# Mutating a minibinder against a putative pre-16S rRNA nuclease

The starting design was a helical, 79-residue minibinder modelled against a putative pre-16S rRNA nuclease from Bacteroidota.

Target sequence: MGRVLALDIGQKRIGVAVTDPEGIIATGLDTLGVDALFPFLDAYFKEEKIDRIVVGWPVTMRNQPSDAVRYIQPIVKKLRVRYPDIPLEQVDERFTSSLAHRTMLEGGVPLKKRQDKALADRISAVIILQSWMEKKKFERER

Starting binder: SPTLLEQLLRNLGMTEEQAREFSEEAFEALKNGKTPREVYDARREFFREQTGKEIPDDILRFLLSAYVLYYREERRAQQ

Backbone model:
């Protein structure tokens, strides 16, 4: 069983999270500069089997793309071209934040570290991945 | 003051000391290289033994993800 990798793509930084091989939890893996993404993924995919890439997809509450999509879309297009054998799925970020998720992560991370932007990006990637895992569990248990 | 995660465990029926032990044992297991499955199974059993109830799966997964996140961030800060 391979891992699932989640990306929180920002303008300058990208948060990365992965599942363990058995899909029990989501863990923060790294925070990358945008230029470091593809070298990182090339190296990581040689060492770990990845079954799926999940990307956070910010939309407004009126179901319209946010301004952030302008820099996310080119990266997603490159991901599809460079890794055509790995499915890529978008997760709507309007529904990825729950009070329980944020409370849990904030409760486990000291205050000074919560103000760290790189840590915040990793936390966001973990939340995206957890939301995807819960959605897939719900769909399977129907 | 206790963490918000320990308050969640207290709201589920644990004492302050049980919630602290739950969290400390999870953190120590991760430090000692236990797998997520091993930590999950041990924390599920500990909760059942201490409270007589089953911890909800989604809550346990959230707790463990937070412990792993905290543990890895502590290691980054020390390098």
């Amino acid at each position: 069983m391979g891992r699932v990798l989640a990306l929180d793509i920002g303008q300058k930084r990208i948060g990365v999270a992965v599942t363990d091989p058995e899909g029990i939890i989501a863990t923060g893996l790294d925070t990358l500069g945008v230029d470091a993404l593809f070298p990182f993924l090339d190296a990581y995919f040689k060492e770990e089997k990845i079954d799926r890439i999940v990307v956070g997809w910010p939309v407004t509450m009126r179901n319209q793309p946010s301004d952030a999509v302008r820099y996310i879309q080119p990266i997603v297009k490159k991901l599809r071209v460079r890794y055509p054998d790995i499915p890529l799925e978008q997760v709507d970020e309007r529904f990825t934040s729950s009070l329980a998720h944020r409370t849990m992560l904030e409760g486990g991370v000291p205050l000074k570290k919560r103000q760290d932007k790189a840590l915040a990006d990793r936390i966001s990637a973990v939340i995206i991945l957890q939301s995807w895992m819960e959605k897939k569990k719900f769909e399977r248990e129907r | 003051s206790p963490t918000l995660l320990e308050q969640l465990l207290r709201n589920l029926g644990m004492t302050e000391e049980q919630a602290r032990e739950f969290s400390e044992e999870a953190f120590e297991a991760l430090k000692n290289g236990k797998t997520p499955r091993e930590v999950y199974d041990a924390r599920r059993e500990f909760f059942r033994e201490q409270t007589g109830k089953e911890i909800p799966d989604d809550i346990l997964r959230f707790l463990l993800s937070a412990y792993v996140l905290y543990y890895r961030e502590e290691r980054r800060a020390q390098q």

All structures and outcomes here were computed, and none was confirmed by experiment.

The binder's fourth helix made most of the contacts. Its Arg61, Ser65, Arg72 and Arg76 hydrogen-bonded to the target backbone along a loop and strand, from Gly23 to Leu29, while its Phe62 and Leu69 rested on target helices. Binder Asp57 and Glu73 formed salt bridges with target Lys137 and Arg122, respectively. The third helix lay against the loop around target Ile24, and the first touched target Thr103 and Gly107.

Each mutant of the binder was made from, and compared with, the best design so far, called the incumbent.

## Leu64Ile

Leu64Ile was expected to hurt. Leucine had rested against target Ile25, whereas the mutant could not be placed with confidence. Isoleucine branches closer to the backbone, which may have suited both the helix and this contact less well.

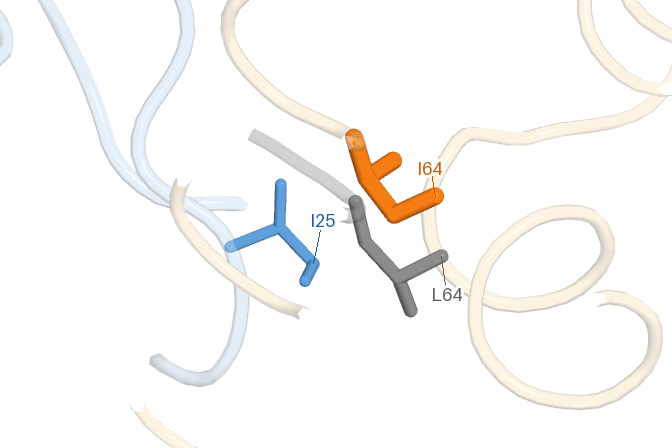
Leu64Ile beside target Ile25, with the old side chain gray, the new one orange and the target's residues blue. Throughout, dashed lines are the polar contacts of just the one model drawn; a bond that most other predictions lack is treated as absent in the text.

## Leu63Glu/Leu69Val/Glu74Gln

With Leu63Glu/Leu69Val/Glu74Gln, the modelled interaction got weaker, and no reliable pose emerged. Of these binder residues, only Leu69 had touched the target consistently, at Leu119 and Ile123. Valine may have been too short for that hydrophobic patch, though the other mutations could have contributed.

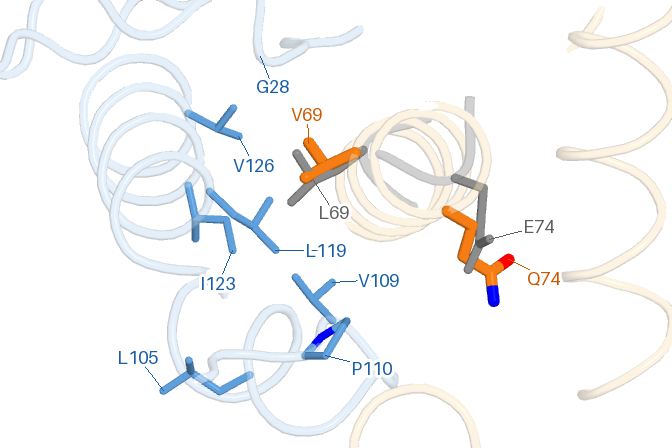
Leu69Val and Glu74Gln, with target residues including Leu119 and Ile123.

## Asp57Arg/Leu63Tyr/Leu69Asp

Asp57Arg/Leu63Tyr/Leu69Asp weakened the modelled interaction and left the binder's placement uncertain. Arginine replaced the acidic partner of target Lys137 with a like charge, and aspartate put a charge where leucine had met target Leu119 and Ile123. Either could have been costly, but their effects were not separated.

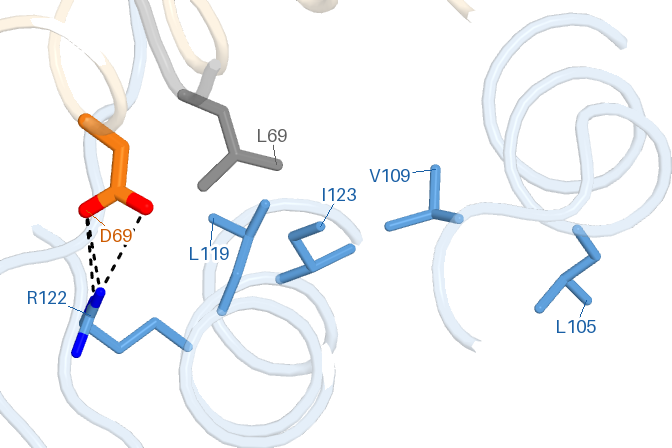
Leu69Asp near target Leu119, Arg122 and Ile123.

## Arg37Glu

The charge reversal Arg37Glu was predicted to hurt. From the third helix, arginine had formed a salt bridge with target Glu22 and leaned on target Ile24. The mutant had no dependable pose, plausibly because an attractive pair had become two acids.

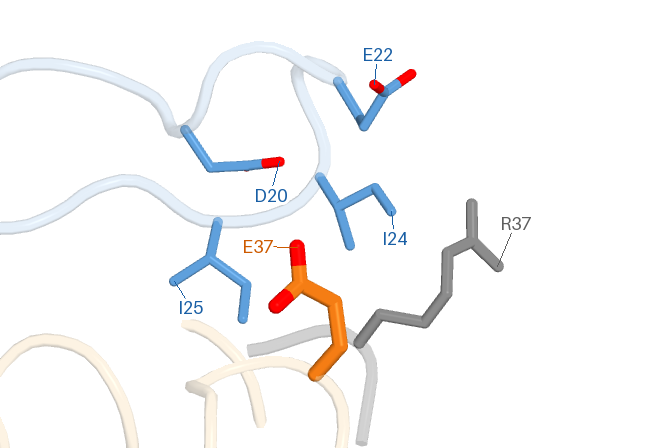
Arg37Glu with target Asp20, Glu22, Ile24 and Ile25.

## Phe62Ala

Phe62Ala made the modelled interaction stronger, and this mutant became the incumbent. The ring had touched target Ala100 and Met104, while alanine reached only Met104. Alanine favors helices, but the contacts themselves did not explain the gain.

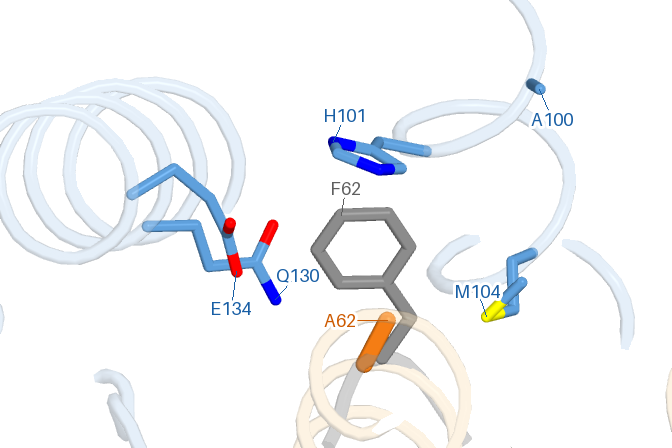
Phe62Ala near target Ala100, His101 and Met104.

## Arg37Leu/Arg61Lys/Glu73Ile

Arg37Leu/Arg61Lys/Glu73Ile was expected to hurt badly. It removed the salt-bridge partners of target Glu22 and Arg122, along with the arginine that bonded to the backbone of target Gly23 and Ile24. No convincing pose remained, and no single mutation could be blamed.

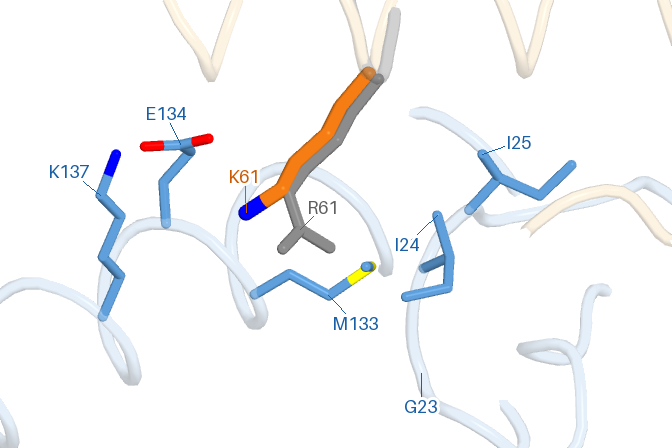
Arg61Lys, from the mutant laid onto the earlier design's pose, near target Gly23 and Ile24.

## Leu4Ala/Ala62Phe/Tyr71Asp

The modelled interaction got stronger with Leu4Ala/Ala62Phe/Tyr71Asp, and all three mutations were carried forward. In the first helix, binder residue 4 traded target Gly107 for Thr103 and Glu106. The restored Phe62 covered target Ala100, Thr103 and Met104, while binder residue 71 made no lasting contact before or after.

Contacts also shifted elsewhere: binder Leu69 and Tyr70 gained target Met104, for example, as binder Leu5 lost it. This repacking may have helped, but the credit belonged to the combination.

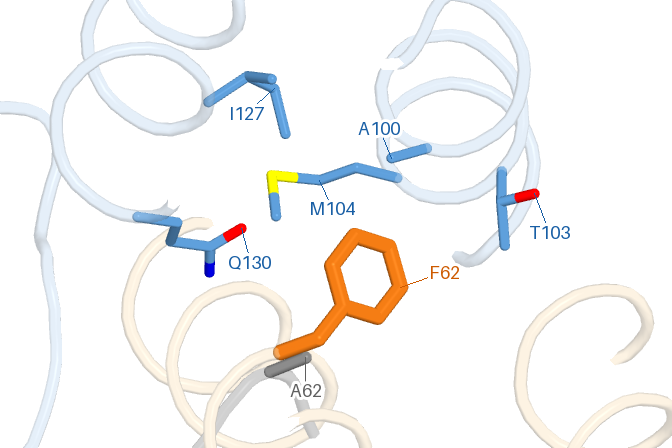
Ala62Phe near target Ala100, Thr103 and Met104.

## Leu69Phe

Leu69Phe was expected to help, and it joined the incumbent. Leucine had touched target Met104 and Ile123; phenylalanine kept both and added target Leu119 and Arg122. The broader ring probably filled this largely hydrophobic site between target helices more completely, although binder Ala66 lost its packing against target Met104.

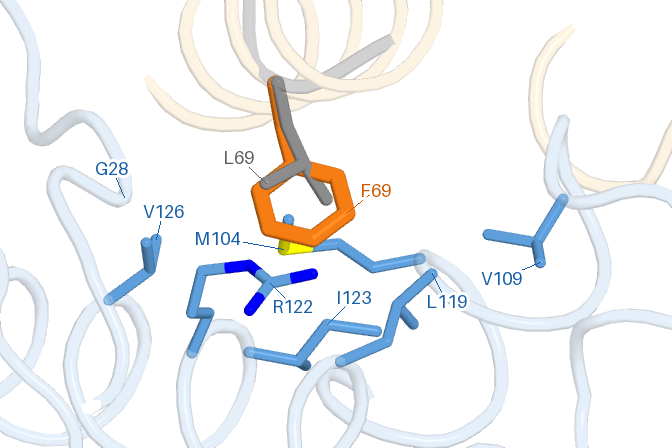
Leu69Phe among target Met104, Leu119, Arg122 and Ile123.

## Arg76Phe

After Arg76Phe, the modelled interaction got much weaker. Near the end of the fourth helix, arginine had hydrogen-bonded to the backbone of target Leu29 and lain against target Arg122 despite their like charges. Phenylalanine, whose ring cannot make that bond, found no stable contact. Arginine's contacts apparently outweighed any repulsion.

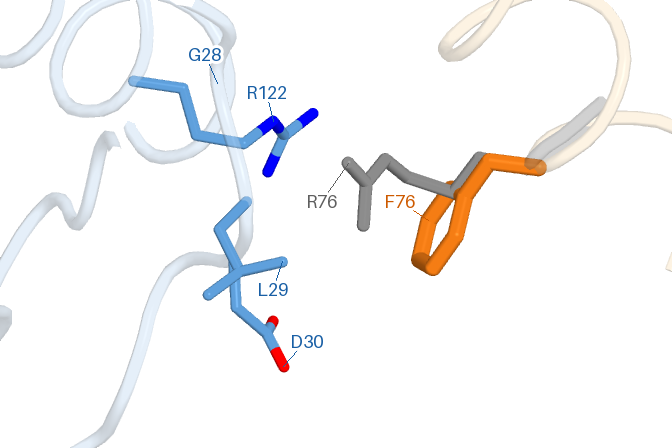
Arg76Phe with target Gly28, Leu29, Asp30 and Arg122.

## Glu73Leu

Glu73Leu was predicted to hurt severely. Glutamate had touched target Leu119 and paired with target Arg122, and the mutant could not be positioned reliably. Leucine offered hydrophobic surface but no charge, suggesting that the salt bridge mattered, perhaps also by offsetting the nearby charge of binder Arg76.

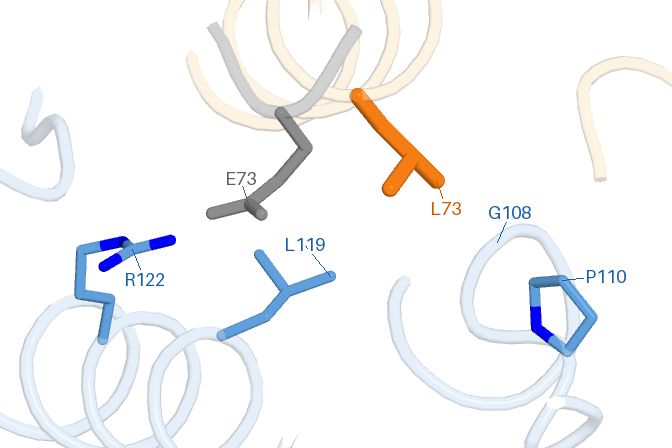
Glu73Leu near target Leu119 and Arg122.

## Asp58Tyr

Asp58Tyr left the modelled interaction about the same and was not kept. Aspartate had sat near the like-charged target Glu134, and tyrosine packed against that residue instead. Meanwhile, binder Arg61 lost its hydrogen bond to the backbone of target Gly23, so gain and loss may have cancelled.

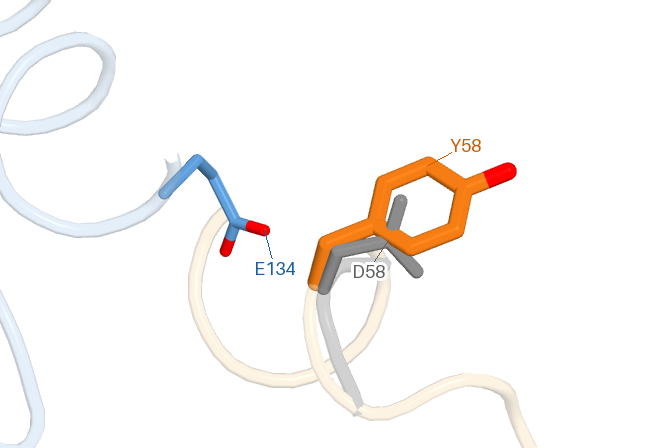
Asp58Tyr beside target Glu134.

## Arg76Thr

A far weaker modelled interaction followed Arg76Thr, with no trustworthy pose. Threonine can donate a hydrogen bond, but it was probably too short to reach the backbone of target Leu29 or lie along target Arg122 as arginine had.

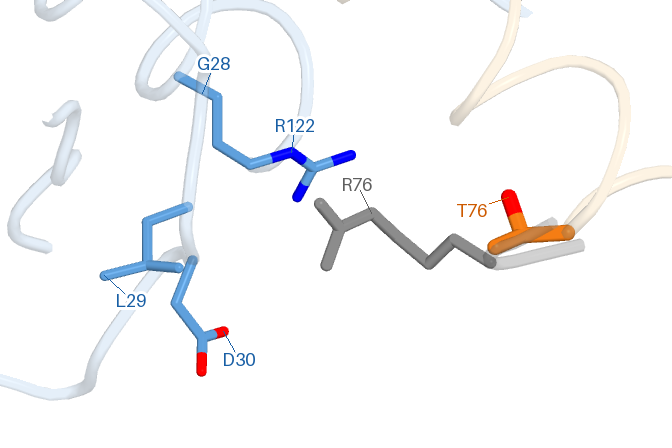
Arg76Thr with target Gly28, Leu29, Asp30 and Arg122.

## Ala66Leu

Ala66Leu was expected to hurt greatly. Alanine had only grazed target Met104, and with leucine the binder's placement became uncertain. A light contact need not mean spare room, and the larger side chain may have crowded the target helix.

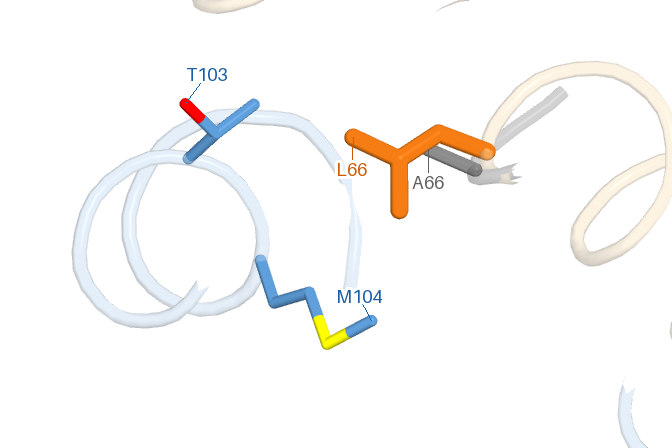
Ala66Leu beside target Thr103 and Met104.

## Arg61Lys

On its own, Arg61Lys strengthened the modelled interaction and gave a new incumbent. Lysine still packed against target Ile24 but gave up arginine's bonds to the backbone of target Gly23 and Ile24. Further along the helix, binder Ser65 and Val68 gained packing with target Ala26 and Thr27, respectively, and binder Arg72 gained a hydrogen bond to the backbone of target Leu29.

The slimmer side chain may have let the helix settle better along the strand. In hindsight, the loss with Arg37Leu/Arg61Lys/Glu73Ile more likely came from the other two mutations, though the incumbent differed then.

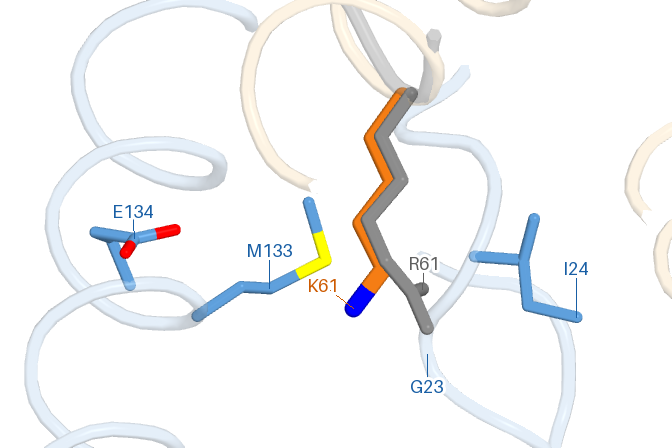
Arg61Lys with target Gly23, Ile24, Met133 and Glu134.

## Arg76Met

The modelled interaction got weaker with Arg76Met. Methionine kept neither the bond to target Leu29 nor the packing with target Arg122, and binder Arg72 lost contact with target Thr27. Length and flexibility seemed insufficient without arginine's hydrogen-bonding tip.

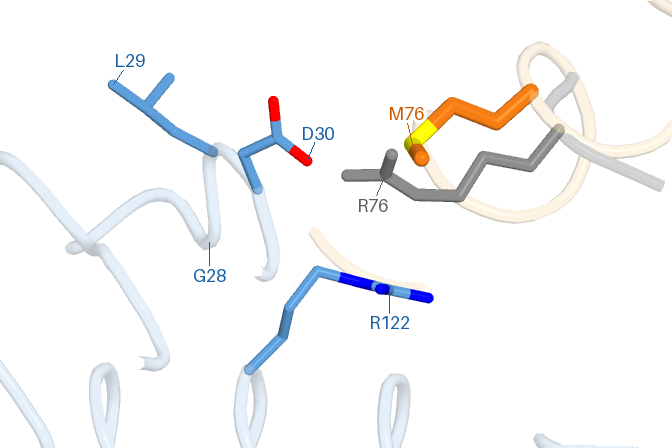
Arg76Met with target Gly28, Leu29, Asp30 and Arg122.

## Ala66Glu

Ala66Glu was predicted to hurt a great deal. It put a larger, charged side chain where alanine had just brushed target Met104, and no clear pose was found. Since leucine had also fared poorly here, size was the simplest shared explanation.

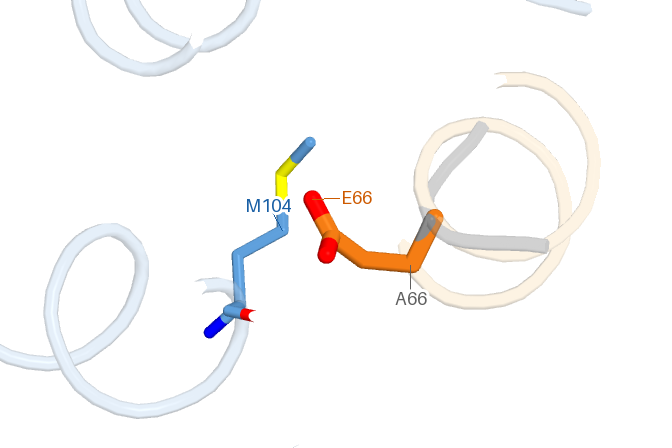
Ala66Glu, laid onto the earlier design's pose, beside target Met104.

## The final design: Leu4Ala/Arg61Lys/Leu69Phe/Tyr71Asp

The best design overall carried Leu4Ala/Arg61Lys/Leu69Phe/Tyr71Asp, with position 62 back at its original phenylalanine. Its modelled interaction was far stronger than that of the starting design, and its interface was predicted with confidence.

Final binder: SPTALEQLLRNLGMTEEQAREFSEEAFEALKNGKTPREVYDARREFFREQTGKEIPDDILKFLLSAYVFYDREERRAQQ

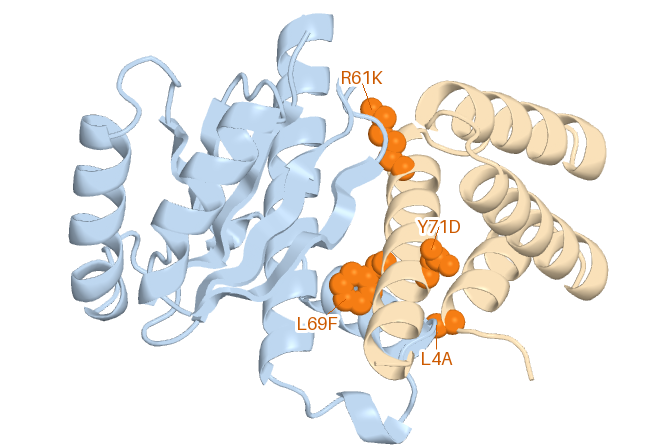
The final complex, with the target pale blue, the binder pale orange and the side chains that differ from the start as orange spheres.

## What this target wanted from a binder

The predictions favored a helix that presented hydrophobic side chains to the target's helices and hydrogen-bond donors to its strand. Binder position 69 did best with phenylalanine, spanning target Met104, Leu119, Arg122 and Ile123. Position 64 preferred leucine to isoleucine, and position 66 did best staying small. Binder Phe62 covered target Met104, although the earlier gain with alanine suggested that this ring was not essential.

Among the polar positions, the models favored arginine at 76 to reach the backbone of target Leu29, glutamate at 73 opposite target Arg122, arginine at 37 opposite target Glu22, and lysine at 61 beside target Ile24. Binder Ser65, Tyr70 and Arg72 also bonded to the target backbone, but were never varied.

The predictions argued against adding bulk at 66, reversing the charge at 37, making 73 hydrophobic, or replacing Arg76 merely because a like charge sat nearby. Short or acidic side chains at 69 also looked unpromising, though they were tried only alongside other mutations.